# Shaping a nanobody against a MoaD/ThiS family protein

The target is a bacterial protein of the MoaD/ThiS family, a group known as small sulfur carriers.

Target sequence: MKVIVESNLHISTLFEPPMEVELEGDGSLQSLLARLNERCRSIRFLEGGSVGDDVHEIVVNGQDLFSMPQGLDTPLREGDRVKVEVYMDPLGGG

Starting nanobody: QVQLQESGGGLVQAGGSLRLSCAASGGTFSTLILGWFRQAPGKEREFVAASLISSGLIYYADSVRGRFTISRDNAKNTVYLEMNSLKPEDTAVYYCAATEDRTYRVYREGLYDFWGQGTQVTVSS

The site on the target includes helical residues L65 and F66, a strand from H56 to I58, and loop residues such as E47, S50, V51, D53, P69 through L72, and Y87. Numbering runs sequentially along each chain and follows no antibody scheme. All structures and binding effects described here are computed, not measured. Each variant is made from, and compared with, the best design so far, called the parent sequence.

## 1. I53->L

Problem: What follows from rearranging a CDR2 side chain with I53->L?

Solution: The modelled interface improves, and this variant becomes the parent sequence. Binder I53 rests against target F66, whereas the leucine has no consistent partner. The contacts do not explain the gain.

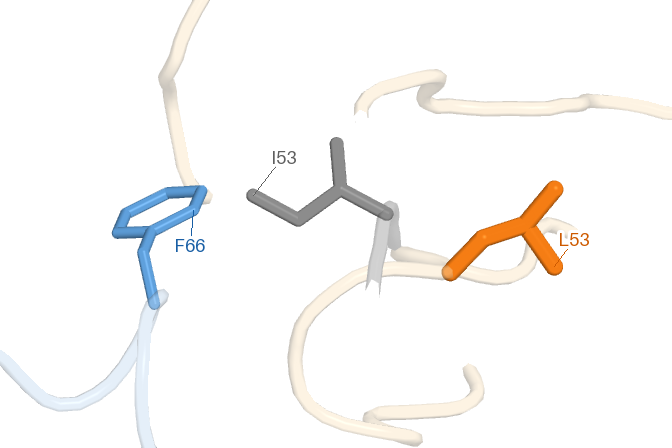
I53->L beside target F66, with the old side chain gray, the new one orange and target residues blue. Throughout, dashed lines are the polar contacts of just the one model drawn; the discussion ignores those that don't recur across predictions.

## 2. G56->S

Problem: What does a small polar side chain do in CDR2, with G56->S?

Solution: Computed binding stays about level, so the edit is not kept. Glycine only grazes target P69, while serine hydrogen-bonds to the backbone of target Q70 and L72. Binder S54 also gains a bond to the P69 backbone, but binder S55 leaves target F66. These changes may offset one another.

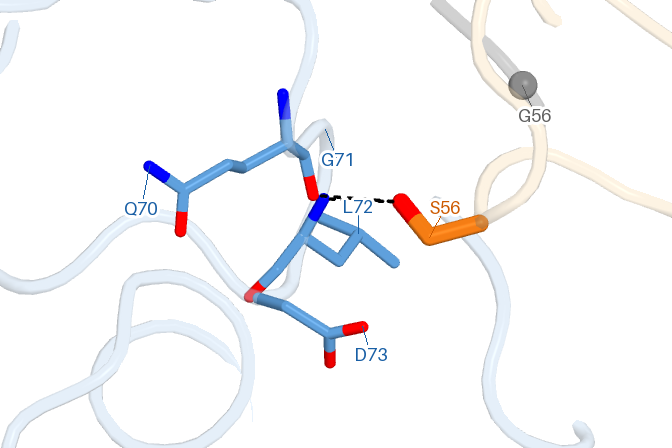
G56->S near target Q70, G71 and L72, with the old binder laid onto the new pose.

## 3. L52->D

Problem: How does CDR2 respond to a negative charge, introduced by L52->D?

Solution: The modelled interaction gets far weaker, and leucine stays. Binder L52 lies against target F66, and the variant cannot be placed reliably. Aspartate probably suits that aromatic surface poorly, since it removes hydrophobic contact and is costly to pull out of water.

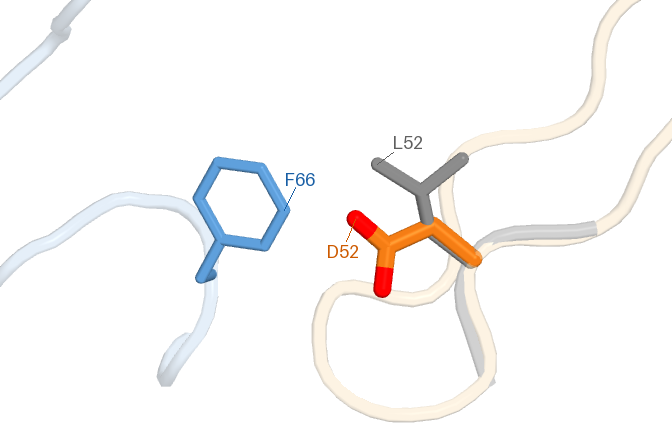
L52->D beside target F66, with the variant laid onto the earlier design's pose.

## 4. G56->N, R105->K, Y107->L

Problem: What happens when G56->N in CDR2 joins R105->K and Y107->L in CDR3?

Solution: Computed binding goes down, and all three are dropped. In the parent sequence, binder R105 contacts target D53 and Y87, with a salt bridge to D53 and a hydrogen bond to its backbone. Binder Y107 also hydrogen-bonds to D53, while G56 brushes target P69. Disturbing the bonds to D53 could be costly, but the variant's placement is uncertain and no single edit can be blamed.

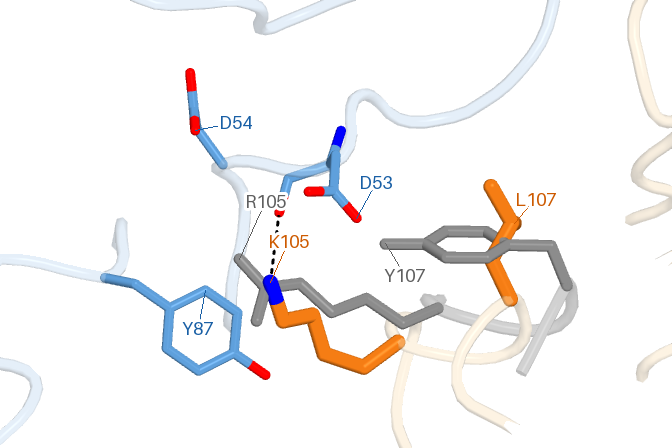
R105->K and Y107->L near target D53, D54 and Y87.

## 5. Y107->Q

Problem: What comes of trading a CDR3 ring for an amide with Y107->Q?

Solution: The edit is expected to help and is carried forward. Tyrosine touches and hydrogen-bonds to target D53, while glutamine makes no lasting contact. However, binder R108 gains a salt bridge to D53, a pairing also seen in the starting design. Removing the ring may give that arginine better access to the acid.

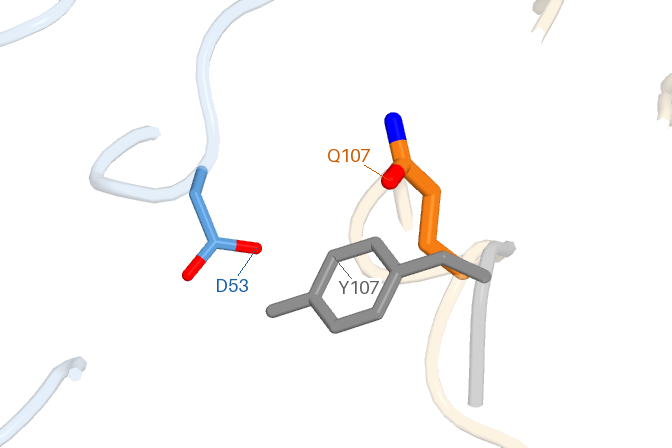
Y107->Q beside target D53.

## 6. Y59->K

Problem: How does a positive charge in CDR2 fare, with Y59->K?

Solution: The modelled interaction is essentially unchanged, and tyrosine stays. Lysine keeps the contact with target S50 but exchanges a hydrogen bond to the target V51 backbone for a salt bridge with target D53. Binder Q107 gains a hydrogen bond to D53, while binder R105 and R108 lose their salt bridges to it. The acid seems merely to change partners.

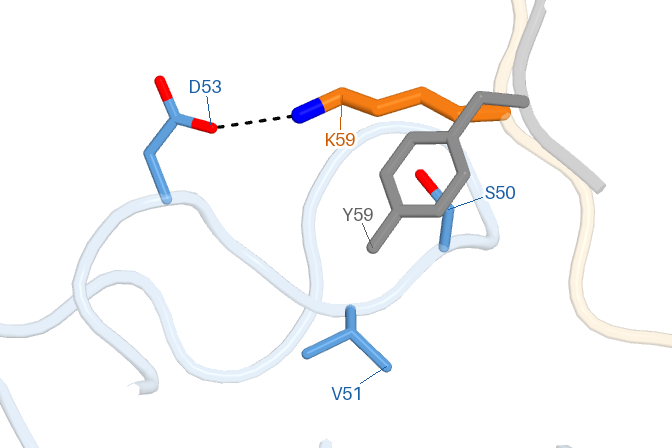
Y59->K with target S50, V51 and D53.

## 7. S54->R

Problem: What if a short CDR2 side chain becomes long and charged, through S54->R?

Solution: The modelled interface deteriorates sharply, so the parent sequence stands. Serine lightly touches target P69, and the arginine variant has no dependable pose. Its bulk or charge may be hard to accommodate in this particular sequence, though there are no contacts to confirm that.

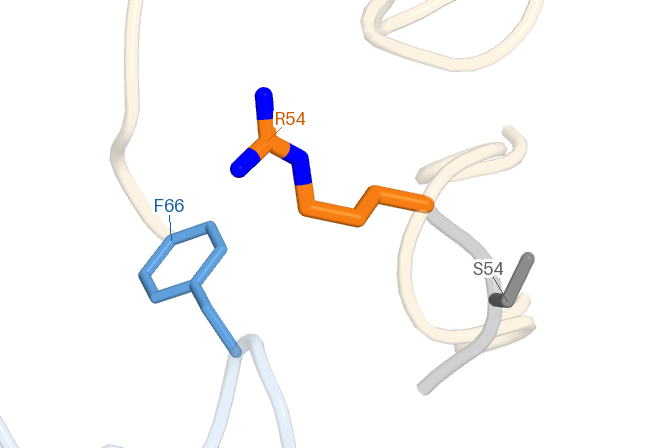
S54->R shown with target F66.

## 8. G56->S, D101->R, Q107->R

Problem: What does G56->S do alongside the CDR3 edits D101->R and Q107->R?

Solution: Computed binding goes up, and all three enter the parent sequence. Binder S56 hydrogen-bonds to the backbone of target Q70 and G71, and binder S54 to that of P69, while binder S55 leaves target F66. Position 101 has no stable contact before or after, and R107 just reaches target E47 and V51.

Since G56->S alone makes little difference in an earlier background, added positive charge near an acidic patch may contribute. The credit cannot be divided among the edits.

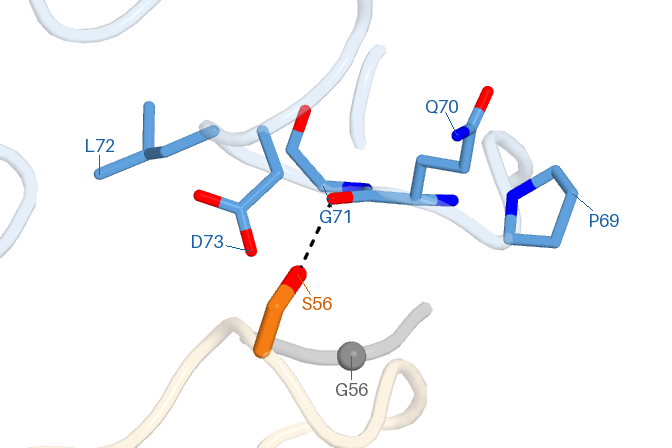
G56->S beside the target stretch from P69 to D73.

## 9. S56->A, R102->K, R105->V

Problem: Where do S56->A in CDR2 and R102->K and R105->V in CDR3 lead?

Solution: Together they are expected to hurt, and none is retained. Alanine, which has no hydroxyl, loses the bonds to target Q70 and G71, and binder S54 loses its bond to target P69. K102 still lies against target F66. V105 touches target D53 and Y87 but lacks arginine's salt bridge and hydrogen bond. Lost polar contacts in either loop could account for the decline.

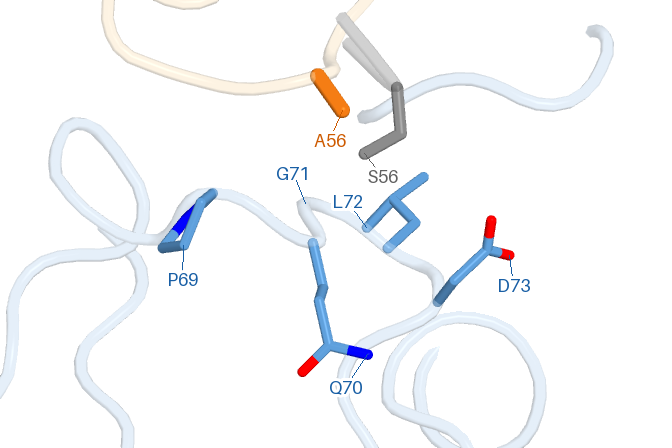
S56->A near target P69, Q70 and G71.

## 10. L57->I, Y59->N, R102->L

Problem: What is the effect of L57->I and Y59->N in CDR2, with R102->L in CDR3?

Solution: The modelled interaction gets weaker, and the variant is set aside. Binder position 57 keeps target L65 but exchanges L72 for F66. N59 still touches target S50 but loses tyrosine's packing and backbone bond with V51, and L102 only skims F66, where arginine lies against it. Binder S56 takes over the bond to target P69 from S54. A looser overall fit is plausible, with no one edit isolated.

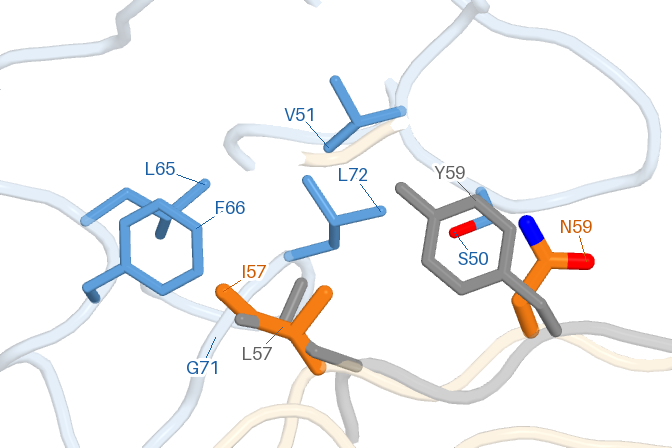
L57->I and Y59->N with target S50, V51, L65, F66 and L72.

## 11. L111->I

Problem: What does moving a side-chain branch in CDR3 do, with L111->I?

Solution: The modelled interaction gets stronger, and isoleucine joins the parent sequence. Neither residue contacts the target consistently. An effect on loop shape is possible, but direct contacts offer no explanation.

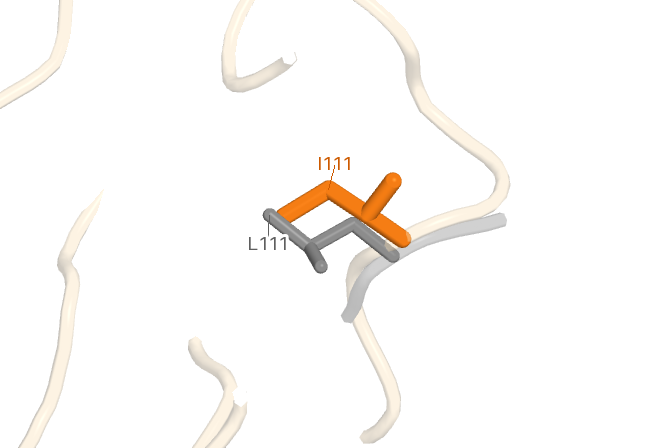
L111->I, with no target residue close enough to draw.

## 12. E100->N

Problem: What follows when E100->N removes a negative charge from CDR3?

Solution: Computed binding holds roughly steady, and glutamate remains. Neither side chain has a regular partner on the target, and the result suggests that making the binder more positive is not enough by itself.

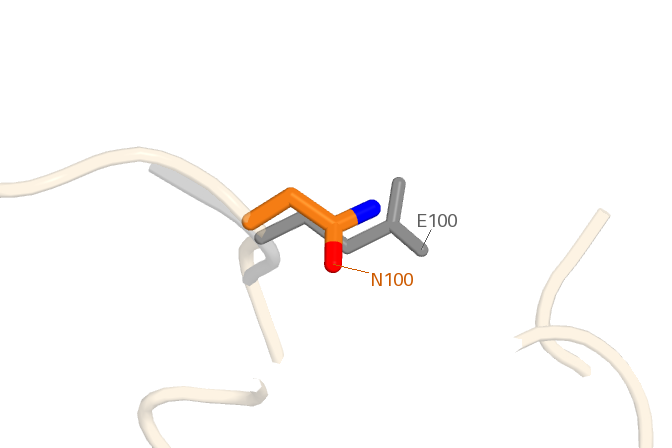
E100->N, with no target residue within drawing distance.

## 13. S56->V, I58->E, Y59->R

Problem: How does CDR2 take S56->V, I58->E and Y59->R together?

Solution: The modelled interface deteriorates, and the parent sequence is kept. Valine rests on target Q70 but loses serine's bonds to the backbone of P69, Q70 and G71. E58 preserves the bond from its own backbone to target S50. R59 keeps tyrosine's contacts and adds salt bridges to target E47 and D53.

Meanwhile, binder R107 loses its bond to the E47 backbone, pairs with D53 and approaches the like-charged target R44, and binder R108 loses its bridge to D53. The new salt bridges apparently fail to repay these combined costs.

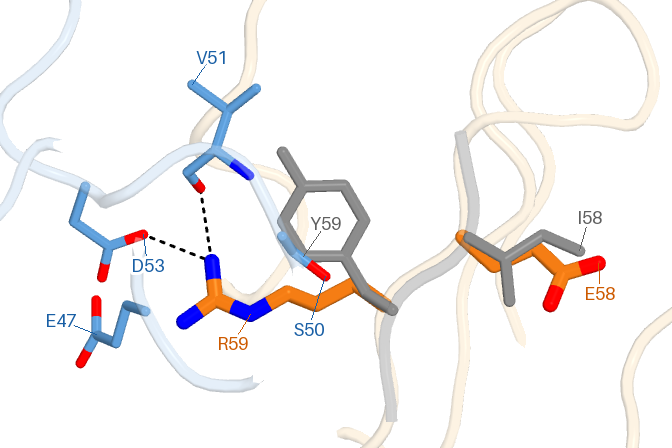
Y59->R and I58->E with target E47, S50, V51 and D53.

## 14. T31->N

Problem: What does a polar exchange in CDR1, T31->N, bring?

Solution: The modelled interface is about as good as before, so threonine stays. Neither residue makes a persistent contact with the target, which fits the neutral result.

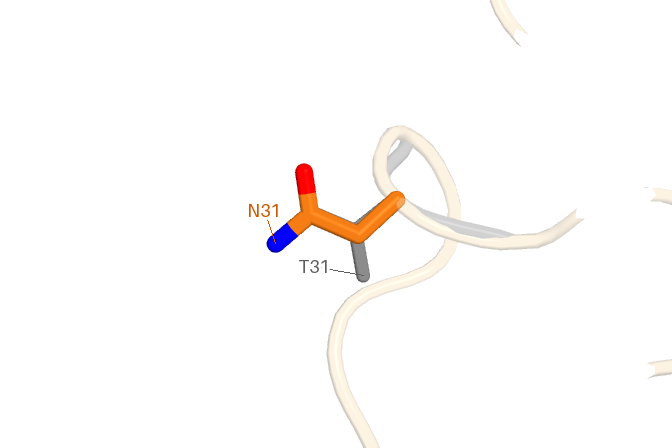
T31->N, with no target residue near enough to show.

## 15. R105->W

Problem: What happens when R105->W places a large aromatic group in CDR3?

Solution: Computed binding goes down steeply, and arginine is retained. Tryptophan still lies against target D53 and Y87 but loses the hydrogen bond to the D53 backbone. Binder R107 also loses its salt bridge and backbone bond with target E47. Packing alone seems a poor substitute for a charged hydrogen-bond donor here.

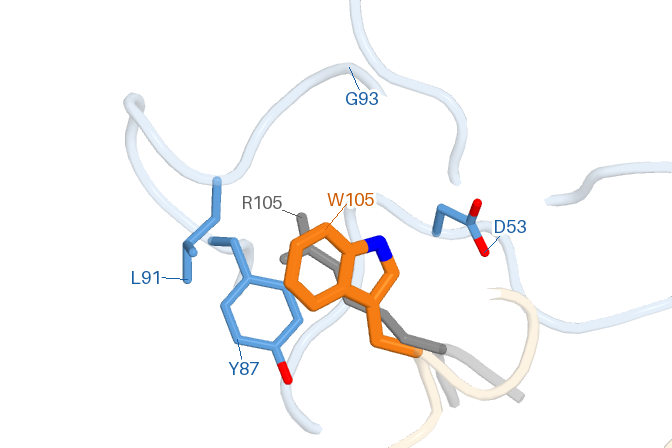
R105->W among target D53, Y87, L91 and G93.

## 16. I33->T, S54->R, E100->N

Problem: What results from combining I33->T, S54->R and E100->N, one in each CDR?

Solution: The modelled interaction changes little, and the edits are not adopted. Binder position 33 loses a faint contact with target F66, position 54 loses its bond to the target P69 backbone, and position 100 remains unengaged. Bonds from binder S56 to target Q70 and from binder T103 to target Y87 also disappear.

These losses do not explain the level result. S54->R alone is predicted to be very damaging in variant 7, so its effect appears to depend on the surrounding sequence.

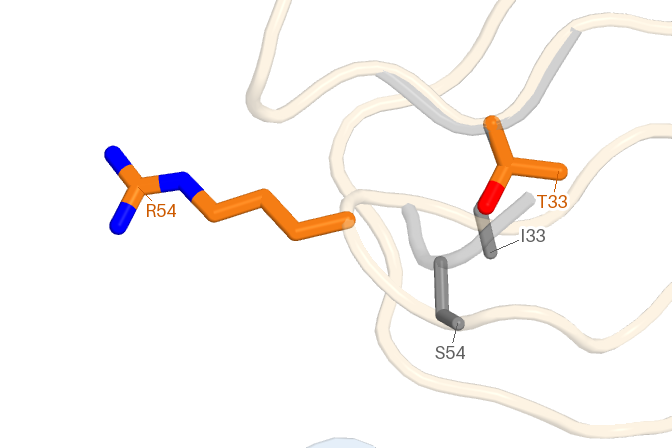
S54->R and I33->T, with the old binder laid onto the new pose and no target residue close enough to draw.

## What this target wants from a binder

The best design overall is variant 11, which carries I53->L, G56->S, D101->R, Y107->R (by way of glutamine) and L111->I. Its computed binding is far better than that of the starting nanobody, and its interface is predicted with moderate confidence.

Final sequence: QVQLQESGGGLVQAGGSLRLSCAASGGTFSTLILGWFRQAPGKEREFVAASLLSSSLIYYADSVRGRFTISRDNAKNTVYLEMNSLKPEDTAVYYCAATERRTYRVRREGIYDFWGQGTQVTVSS

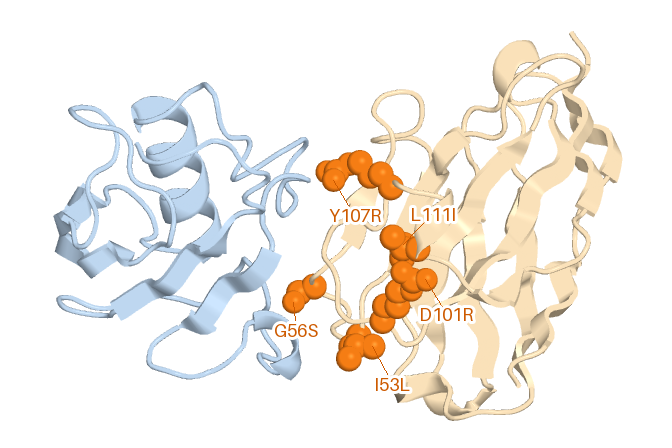
The final complex, with the target pale blue, the binder pale orange and side chains that differ from the start as orange spheres.

The predictions favor hydrophobic cover for target L65 and F66, supplied by binder L52, L57, Y104 and the long side chain of R102. Y104 also reaches target V51 and V55 through E57, although no variant tests it.

Along the target's loops, they favor hydrogen-bond donors: small serines at binder positions 54 and 56 for the backbone of P69 through G71, and tyrosine at 59 for that of V51, with lysine tolerated there. Further bonds run from the binder's I58 backbone, framework R65 and T103 to target S50, G48 and Y87, respectively.

At the acidic patch, the favored arrangement has binder R105 and R108 engaging target D53 and binder R107 pairing with target E47. Extra salt bridges from position 59 come with no net predicted gain and coincide with the loss of existing ones. Binder L53 and I111 are favored too, for reasons the contacts leave open.

The predictions argue against aspartate at binder position 52, against replacing R105, especially with tryptophan, and, less directly, against giving up the S56 hydroxyl. Arginine at 54 is a risk that depends on the rest of the design.